User: One loop proline on methylmalonyl-CoA epimerase, from unclassified Candidatus Aminicenantes, gathers several side chains of a nanobody around it. I'd like to explore changes to that binder, numbering each chain sequentially.

Target, possibly a single domain: MSRIKGLDHIAVAVRDLEEALKIWQEKLGLILEKVEEVESEGIKVAHLRTPEGFTIELMTPLVSGSSLEKFLAQKGEGLHHLCFEVEDIDQWEEDLTSRGISFLPGYPKAGSRQTIIAFVHPRSMTGVLVEFAQPKGSK

Starting nanobody: EVQLVESGGGLVQPGGSLRLSCVGSGRFSLFDYYGWYRQAPGQEPEFLARISDSGSTEYADSVKGRFTISRDLAKSTVYLQMDYLKPEDTAVYYCNARTEWVPAEAWGQGTQVTVSS

In silico complex, binder last:
Amino acid sequence: MSRIKGLDHIAVAVRDLEEALKIWQEKLGLILEKVEEVESEGIKVAHLRTPEGFTIELMTPLVSGSSLEKFLAQKGEGLHHLCFEVEDIDQWEEDLTSRGISFLPGYPKAGSRQTIIAFVHPRSMTGVLVEFAQPKGSK
Amino acid sequence: EVQLVESGGGLVQPGGSLRLSCVGSGRFSLFDYYGWYRQAPGQEPEFLARISDSGSTEYADSVKGRFTISRDLAKSTVYLQMDYLKPEDTAVYYCNARTEWVPAEAWGQGTQVTVSS
Repeated sequence: MSRIKGLDHIAVAVRDLEEALKIWQEKLGLILEKVEEVESEGIKVAHLRTPEGFTIELMTPLVSGSSLEKFLAQKGEGLHHLCFEVEDIDQWEEDLTSRGISFLPGYPKAGSRQTIIAFVHPRSMTGVLVEFAQPKGSK
Repeated sequence: EVQLVESGGGLVQPGGSLRLSCVGSGRFSLFDYYGWYRQAPGQEPEFLARISDSGSTEYADSVKGRFTISRDLAKSTVYLQMDYLKPEDTAVYYCNARTEWVPAEAWGQGTQVTVSS
């Protein structure tokens, strides 16, 4: 039985995190919750929250030659991916595979906020990069 | 998980040709780029060639005109045709596959190519 529990976050690729925060935090009024380096993904991410608790992630490259740096060079700044929360990512992988959707190679693996994450190719999602995340302690 | 296995290496005389193959398992077709690198003893790995899932190619200047990368995704295979081989081409040759948008990649264990008279 497949289960998306909700939209976990929307991620935005940016070239300069400080400049992006002037827009998203200062002008829009979103609350900066924390800034985190995620070495496994090669990114530095600012977690912003809406008043009702929804998360916007602003992501910038942490290392030279990263996949995010290549994304920025080719696509520019903007929307990078949507992430849905799932209860059991291993079961979700099994369910999606049976429906013809595979996780990208190397996933699932550890993500930010002590989650377990996986991405699927945009080709499978009408051109959108989609992530699934299992929160820590979820079962 | 994706495993990559190279084959086709060996001993060849200068001026000769070899064709390397890299066979992938599992979710091989989900990568965006497939490529070849080489490493001689005591050296850093050297990029040689890359082919995208759409067929676009890129070559290092050192091998341009002599090496040709190709792929057959139905067979989960990437090839490196190496012509006009020189002693300087002696190295372990590695296959690589990677995604564009997230940091996911796979490497093979390598195949030895020796160019010697």

Advisor: That proline is the target's Pro105. All structures and binding effects here are computed, not measured.

User: Is isoleucine in place of the binder's Glu100 an upgrade for binding?

Advisor: Yes, a predicted upgrade. In CDR3, glutamate only grazes the target's Ser67 and Gln74, whereas isoleucine rests against its Lys70, Phe71, Gln74 and Lys75. This helix face seems to suit a nonpolar side chain. Although binder Arg27 loses a salt bridge, this design becomes the current lead.

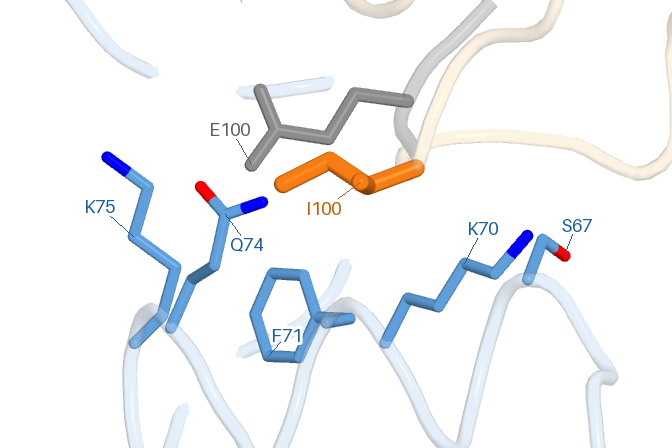
Isoleucine (orange) in place of Glu100 (gray), with target residues in blue, including Lys70, Phe71, Gln74 and Lys75. Each close-up shows one of several predicted models, with close polar atoms joined by dashes; the text counts only contacts that most of the models share.

User: How does methionine in place of Val102 look?

Advisor: Poor; predicted binding deteriorates sharply. This CDR3 valine nestles against the target's Leu104, Tyr107 and Phe119. Methionine, perhaps too long, leaves the binder without a reliable placement.

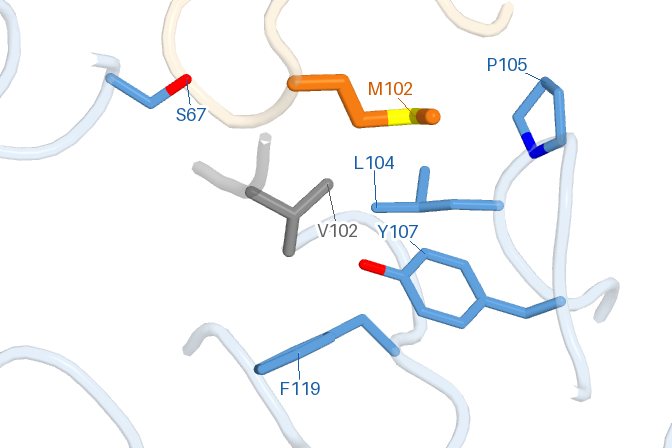
Methionine in place of Val102, near target Leu104, Tyr107 and Phe119.

User: What's your best estimate for alanine in place of Ser29 with lysine in place of Leu30?

Advisor: Binding weakens greatly, by this estimate. In CDR1, Ser29 makes a backbone hydrogen bond to target Arg123, and Leu30 covers target Leu104 and Pro105. No dependable complex emerges. A charge may suit that nonpolar patch badly, but either change could be responsible.

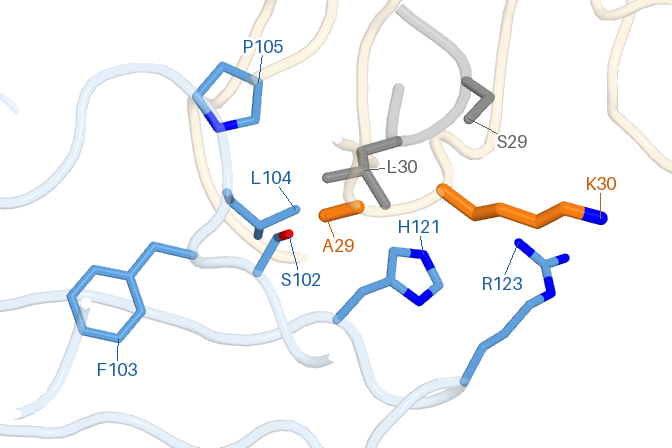
Alanine and lysine in place of Ser29 and Leu30, near target Leu104, Pro105 and Arg123.

User: With glycine in place of Arg27, should we expect improvement?

Advisor: No, expect no meaningful change. This CDR1 arginine bonds to the backbone of target Phe103 and touches Pro105; glycine does neither. New backbone hydrogen bonds, from binder Phe31 and Ile100 to target Arg123 and Ser67 respectively, may compensate. The lead keeps arginine.

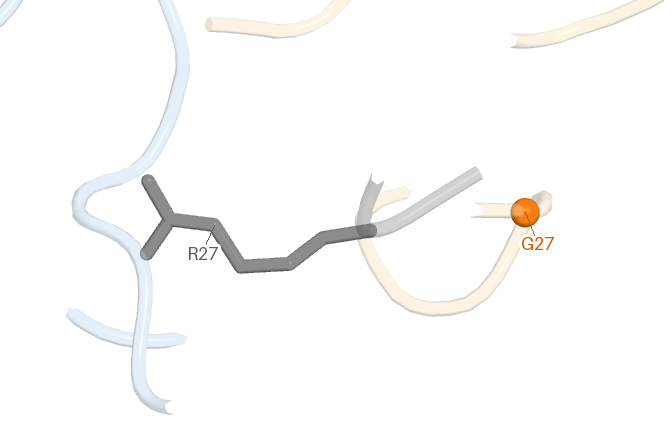
Glycine in place of Arg27, with the old binder overlaid on the new pose and no target residue close enough to draw.

User: Tell me whether tyrosine in place of Asp32 plus glycine in place of Ala104 gains or loses affinity.

Advisor: It loses much of its predicted affinity. Asp32 in CDR1 hydrogen-bonds to target His121, while Ala104 in CDR3 just brushes target Pro105. The variant has no convincing pose, and added bulk can't be separated from added flexibility as the cause.

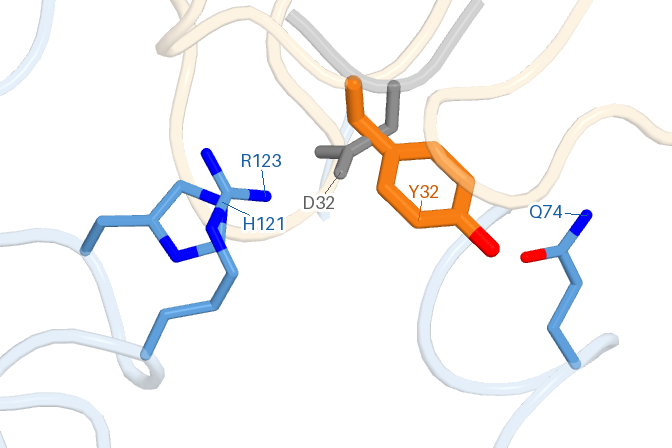
Tyrosine in place of Asp32, near target Gln74, His121 and Arg123.

User: Judge phenylalanine in place of Arg27 with asparagine in place of Val102: does binding drop?

Advisor: Yes, it drops steeply in the prediction, with no trustworthy pose. Phenylalanine lacks arginine's side-chain hydrogen bonding, and asparagine brings a polar group to valine's nonpolar contacts. Position 27 tolerates glycine, so suspicion falls on asparagine, though it isn't isolated.

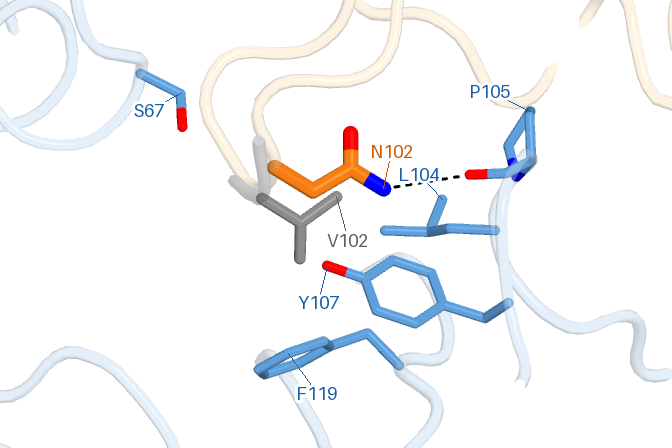
Asparagine in place of Val102, near target Leu104, Tyr107 and Phe119.

User: Is lysine in place of Arg98 an upgrade over the current lead?

Advisor: No, it's a predicted sideways move. This CDR3 arginine only skims the target's Gly65 and Lys70. Lysine keeps the positive charge and makes no lasting contact, so the lead stays.

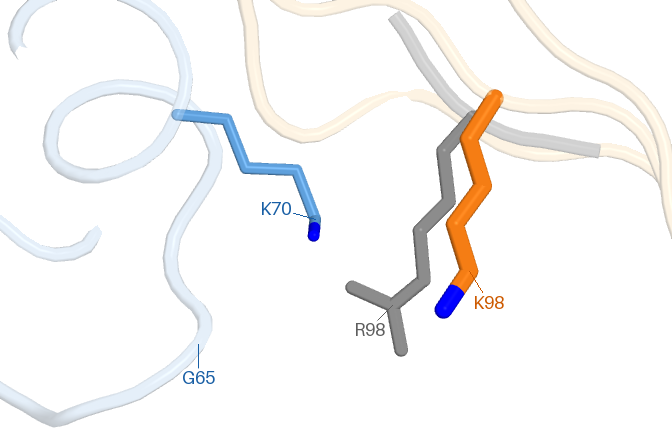
Lysine in place of Arg98, near target Gly65 and Lys70.

User: How does methionine in place of Trp101 look?

Advisor: Poor; modelled binding falls a long way. This CDR3 tryptophan spans the target's Phe71, Lys75, His121, Pro122 and Leu129. With methionine the binder finds no settled position, perhaps for want of a broad ring.

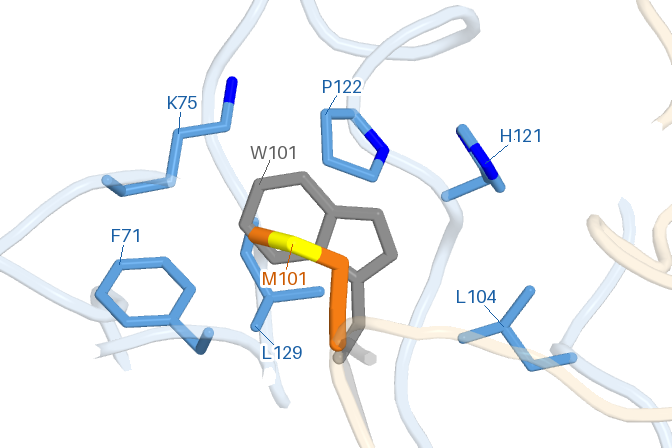
Methionine in place of Trp101, near target Phe71, His121, Pro122 and Leu129.

User: Would you estimate that isoleucine in place of Leu30 strengthens, weakens or preserves binding?

Advisor: Weakens, by this estimate. Isoleucine keeps the contacts with target Leu104 and Pro105 and adds His121, but binder Val2 and Arg27 leave Pro105, and Arg27 loses its bond to target Phe103. Branching nearer the backbone may shift the loop.

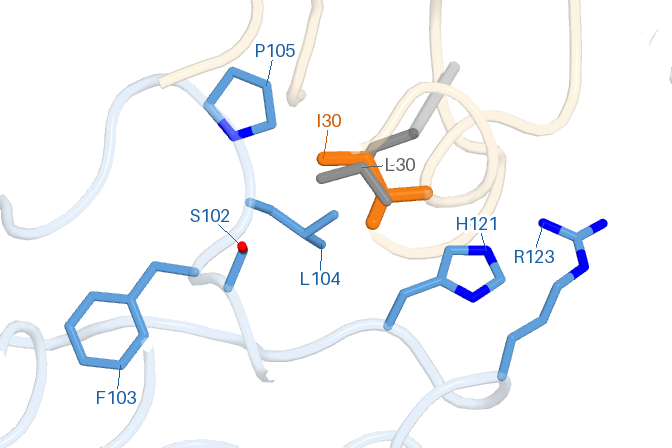
Isoleucine in place of Leu30, near target Leu104, Pro105 and His121.

User: If we put serine in place of Val102, should the binder improve?

Advisor: No, expect a large decline. No firm pose is found, and small, polar serine probably can't supply valine's packing against the target's leucine and two aromatic rings.

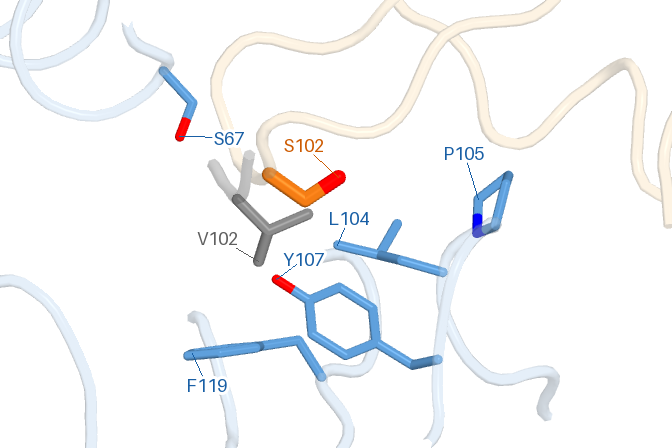
Serine in place of Val102, near target Leu104, Tyr107 and Phe119.

User: Does proline in place of Ile100 with tyrosine in place of Trp101 gain or lose affinity?

Advisor: Neither; predicted affinity is about unchanged. Proline touches the target helix more lightly than isoleucine, but tyrosine keeps all of tryptophan's partners, and binder Arg27 regains its salt bridge with target Glu93. These effects may balance. Neither change is carried forward.

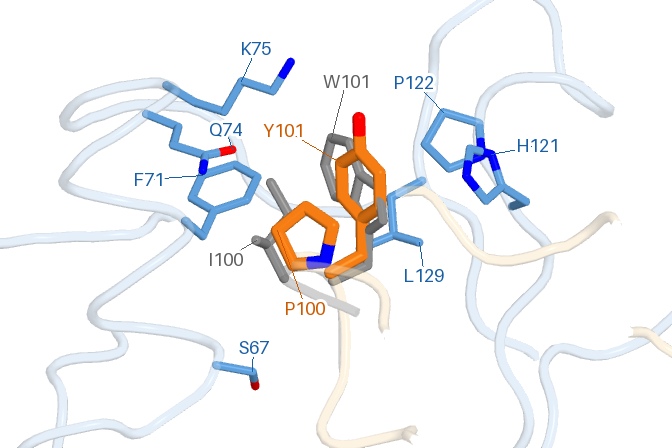
Proline and tyrosine in place of Ile100 and Trp101, near target Phe71, Gln74, His121 and Pro122.

User: Judge isoleucine in place of Val102: does binding drop?

Advisor: Yes, predicted binding drops heavily, and the pose becomes uncertain. Isoleucine adds just one carbon, suggesting little spare room beside the target's Tyr107 and Phe119.

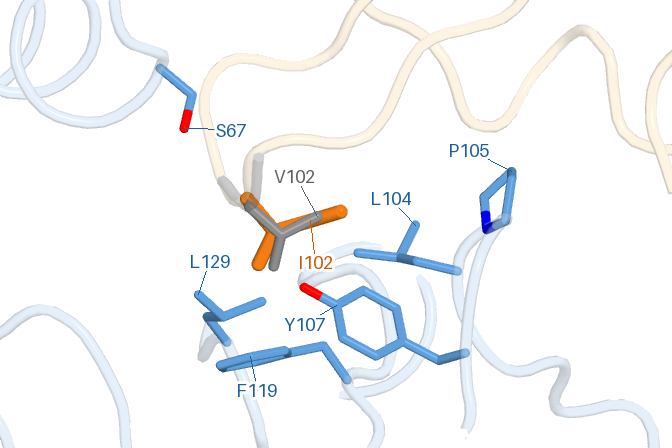
Isoleucine in place of Val102, near target Leu104, Tyr107 and Phe119.

User: Is valine in place of Leu30 an upgrade?

Advisor: No, it's a predicted downgrade. Leucine's hold on target Leu104 and Pro105 gives way to an unreliable pose. Valine, like isoleucine, branches next to the backbone, so shape seems to matter beyond hydrophobicity.

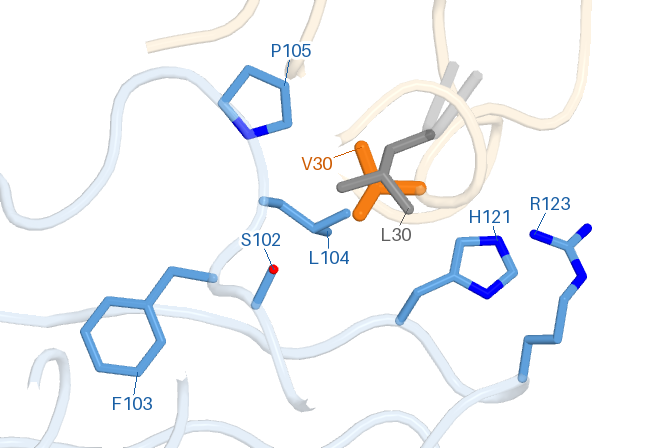
Valine in place of Leu30, near target Leu104 and Pro105.

User: How does proline in place of Val102 look?

Advisor: Poor; computed binding is far weaker, without a credible pose. Proline is near valine's size, but its ring constrains the backbone and presumably can't reproduce valine's fit.

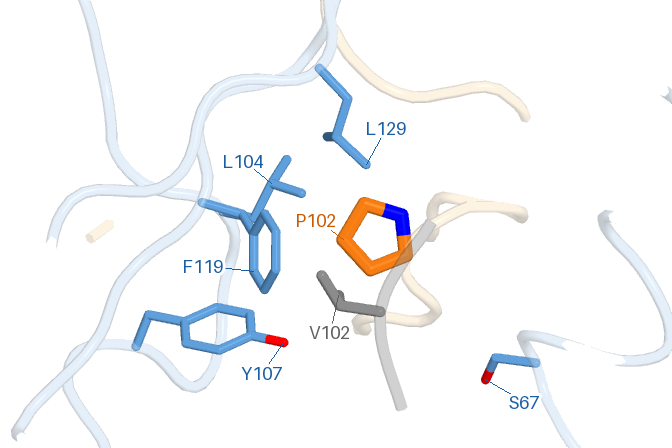
Proline in place of Val102, near target Leu104, Tyr107 and Phe119.

User: What's your best estimate for histidine in place of Trp101?

Advisor: Binding weakens severely, by this estimate, and the binder's placement is unclear. Histidine's ring is smaller and more polar than tryptophan's or tyrosine's, and may cover too little of the target's Phe71, Pro122 and Leu129.

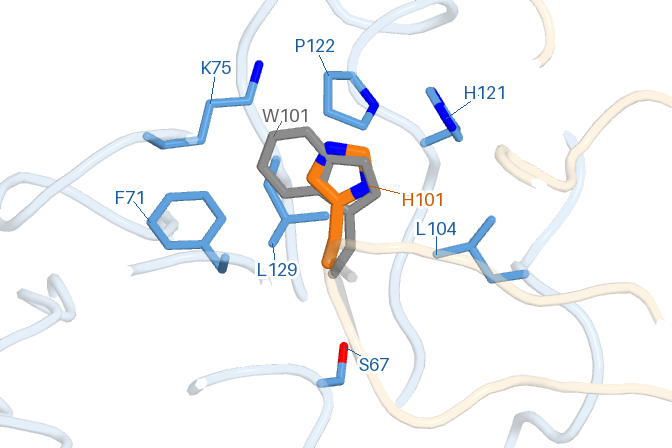
Histidine in place of Trp101, near target Phe71, Pro122 and Leu129.

User: With aspartate in place of Arg98, should we expect improvement?

Advisor: Yes, a large improvement is expected. Where arginine brings a like charge toward target Lys70, aspartate forms a salt bridge. Lysine's neutral result fits charge being the reason. Binder Arg50 also no longer crowds Lys70, and binder Arg27 bonds to target Glu93 and Tyr107. This is now the current lead.

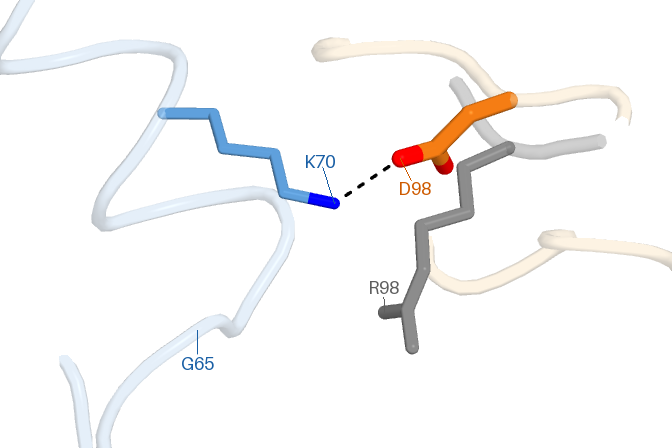
Aspartate in place of Arg98, near target Gly65 and Lys70.

User: Does proline in place of Ser29 with glycine in place of Ser54 gain or lose affinity?

Advisor: It loses a great deal of predicted affinity. Position 29 drops its backbone bond to target Arg123, and binder Arg27 loses target Glu93 and Phe103. Position 54, in CDR2, makes no steady contact before or after, so the contacts don't reveal which change is responsible.

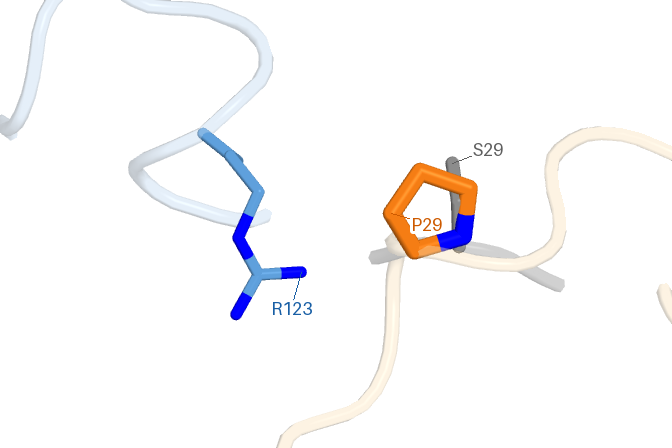
Proline in place of Ser29, near target Arg123, with the old binder overlaid on the new pose.

User: Judge proline in place of Ser29 with tyrosine in place of Asp53: does binding drop?

Advisor: No, predicted binding climbs. Here proline retains the backbone bond to target Arg123, while CDR2's tyrosine lies against that arginine, replacing aspartate's salt bridge. Aromatic rings often pack well on arginine, but neither change earns the credit alone. Both enter the current lead.

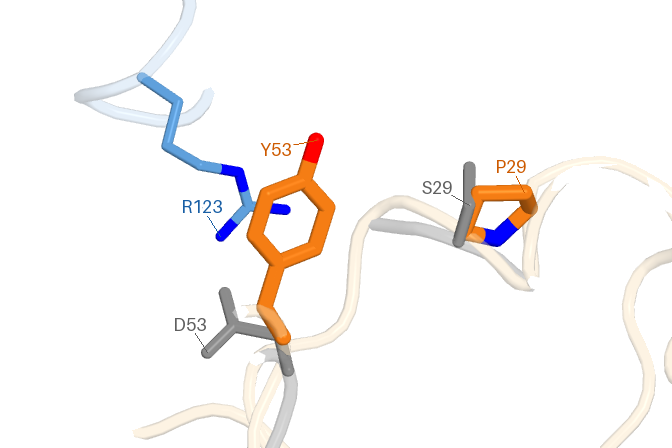
Proline and tyrosine in place of Ser29 and Asp53, near target Arg123.

User: Which design is best overall?

Advisor: The one carrying Pro29, Tyr53, Asp98 and Ile100. It is predicted to bind far better than the start, with a confidently modelled interface.

Final sequence: EVQLVESGGGLVQPGGSLRLSCVGSGRFPLFDYYGWYRQAPGQEPEFLARISYSGSTEYADSVKGRFTISRDLAKSTVYLQMDYLKPEDTAVYYCNADTIWVPAEAWGQGTQVTVSS

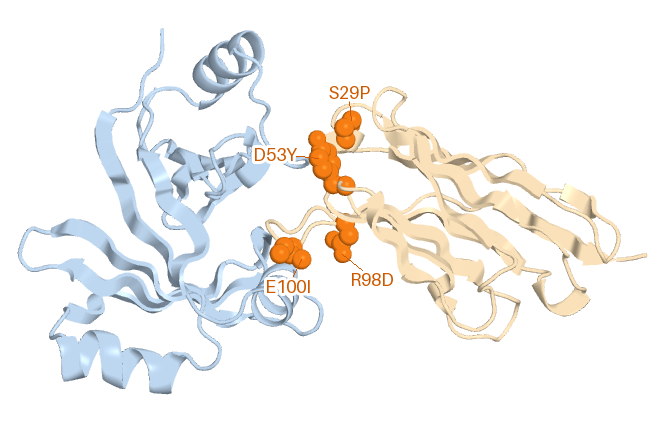
The final complex, target pale blue and binder pale orange, with side chains that differ from the start as orange spheres.

User: What does this target want from a binder?

Advisor: The predictions favor a closely fitted nonpolar CDR3. That means Ile100 along the target helix from Lys70 to Lys75, a large aromatic at 101 against target Phe71, Pro122 and Leu129, and valine at 102 against target Leu104, Tyr107 and Phe119. Tryptophan serves at 101, with tyrosine tolerated alongside Pro100. Beside this core, they favor a negative charge at 98, facing target Lys70.

In CDR1 they prefer Leu30 on the target's Leu104 and Pro105. Binder Pro29 and Tyr53 are favored as a pair around target Arg123, while Arg27 appears dispensable in the one setting where glycine replaces it.

They argue against a positive charge at 98, methionine or histidine at 101, isoleucine or valine at 30, and replacing Val102, even with something only one carbon larger.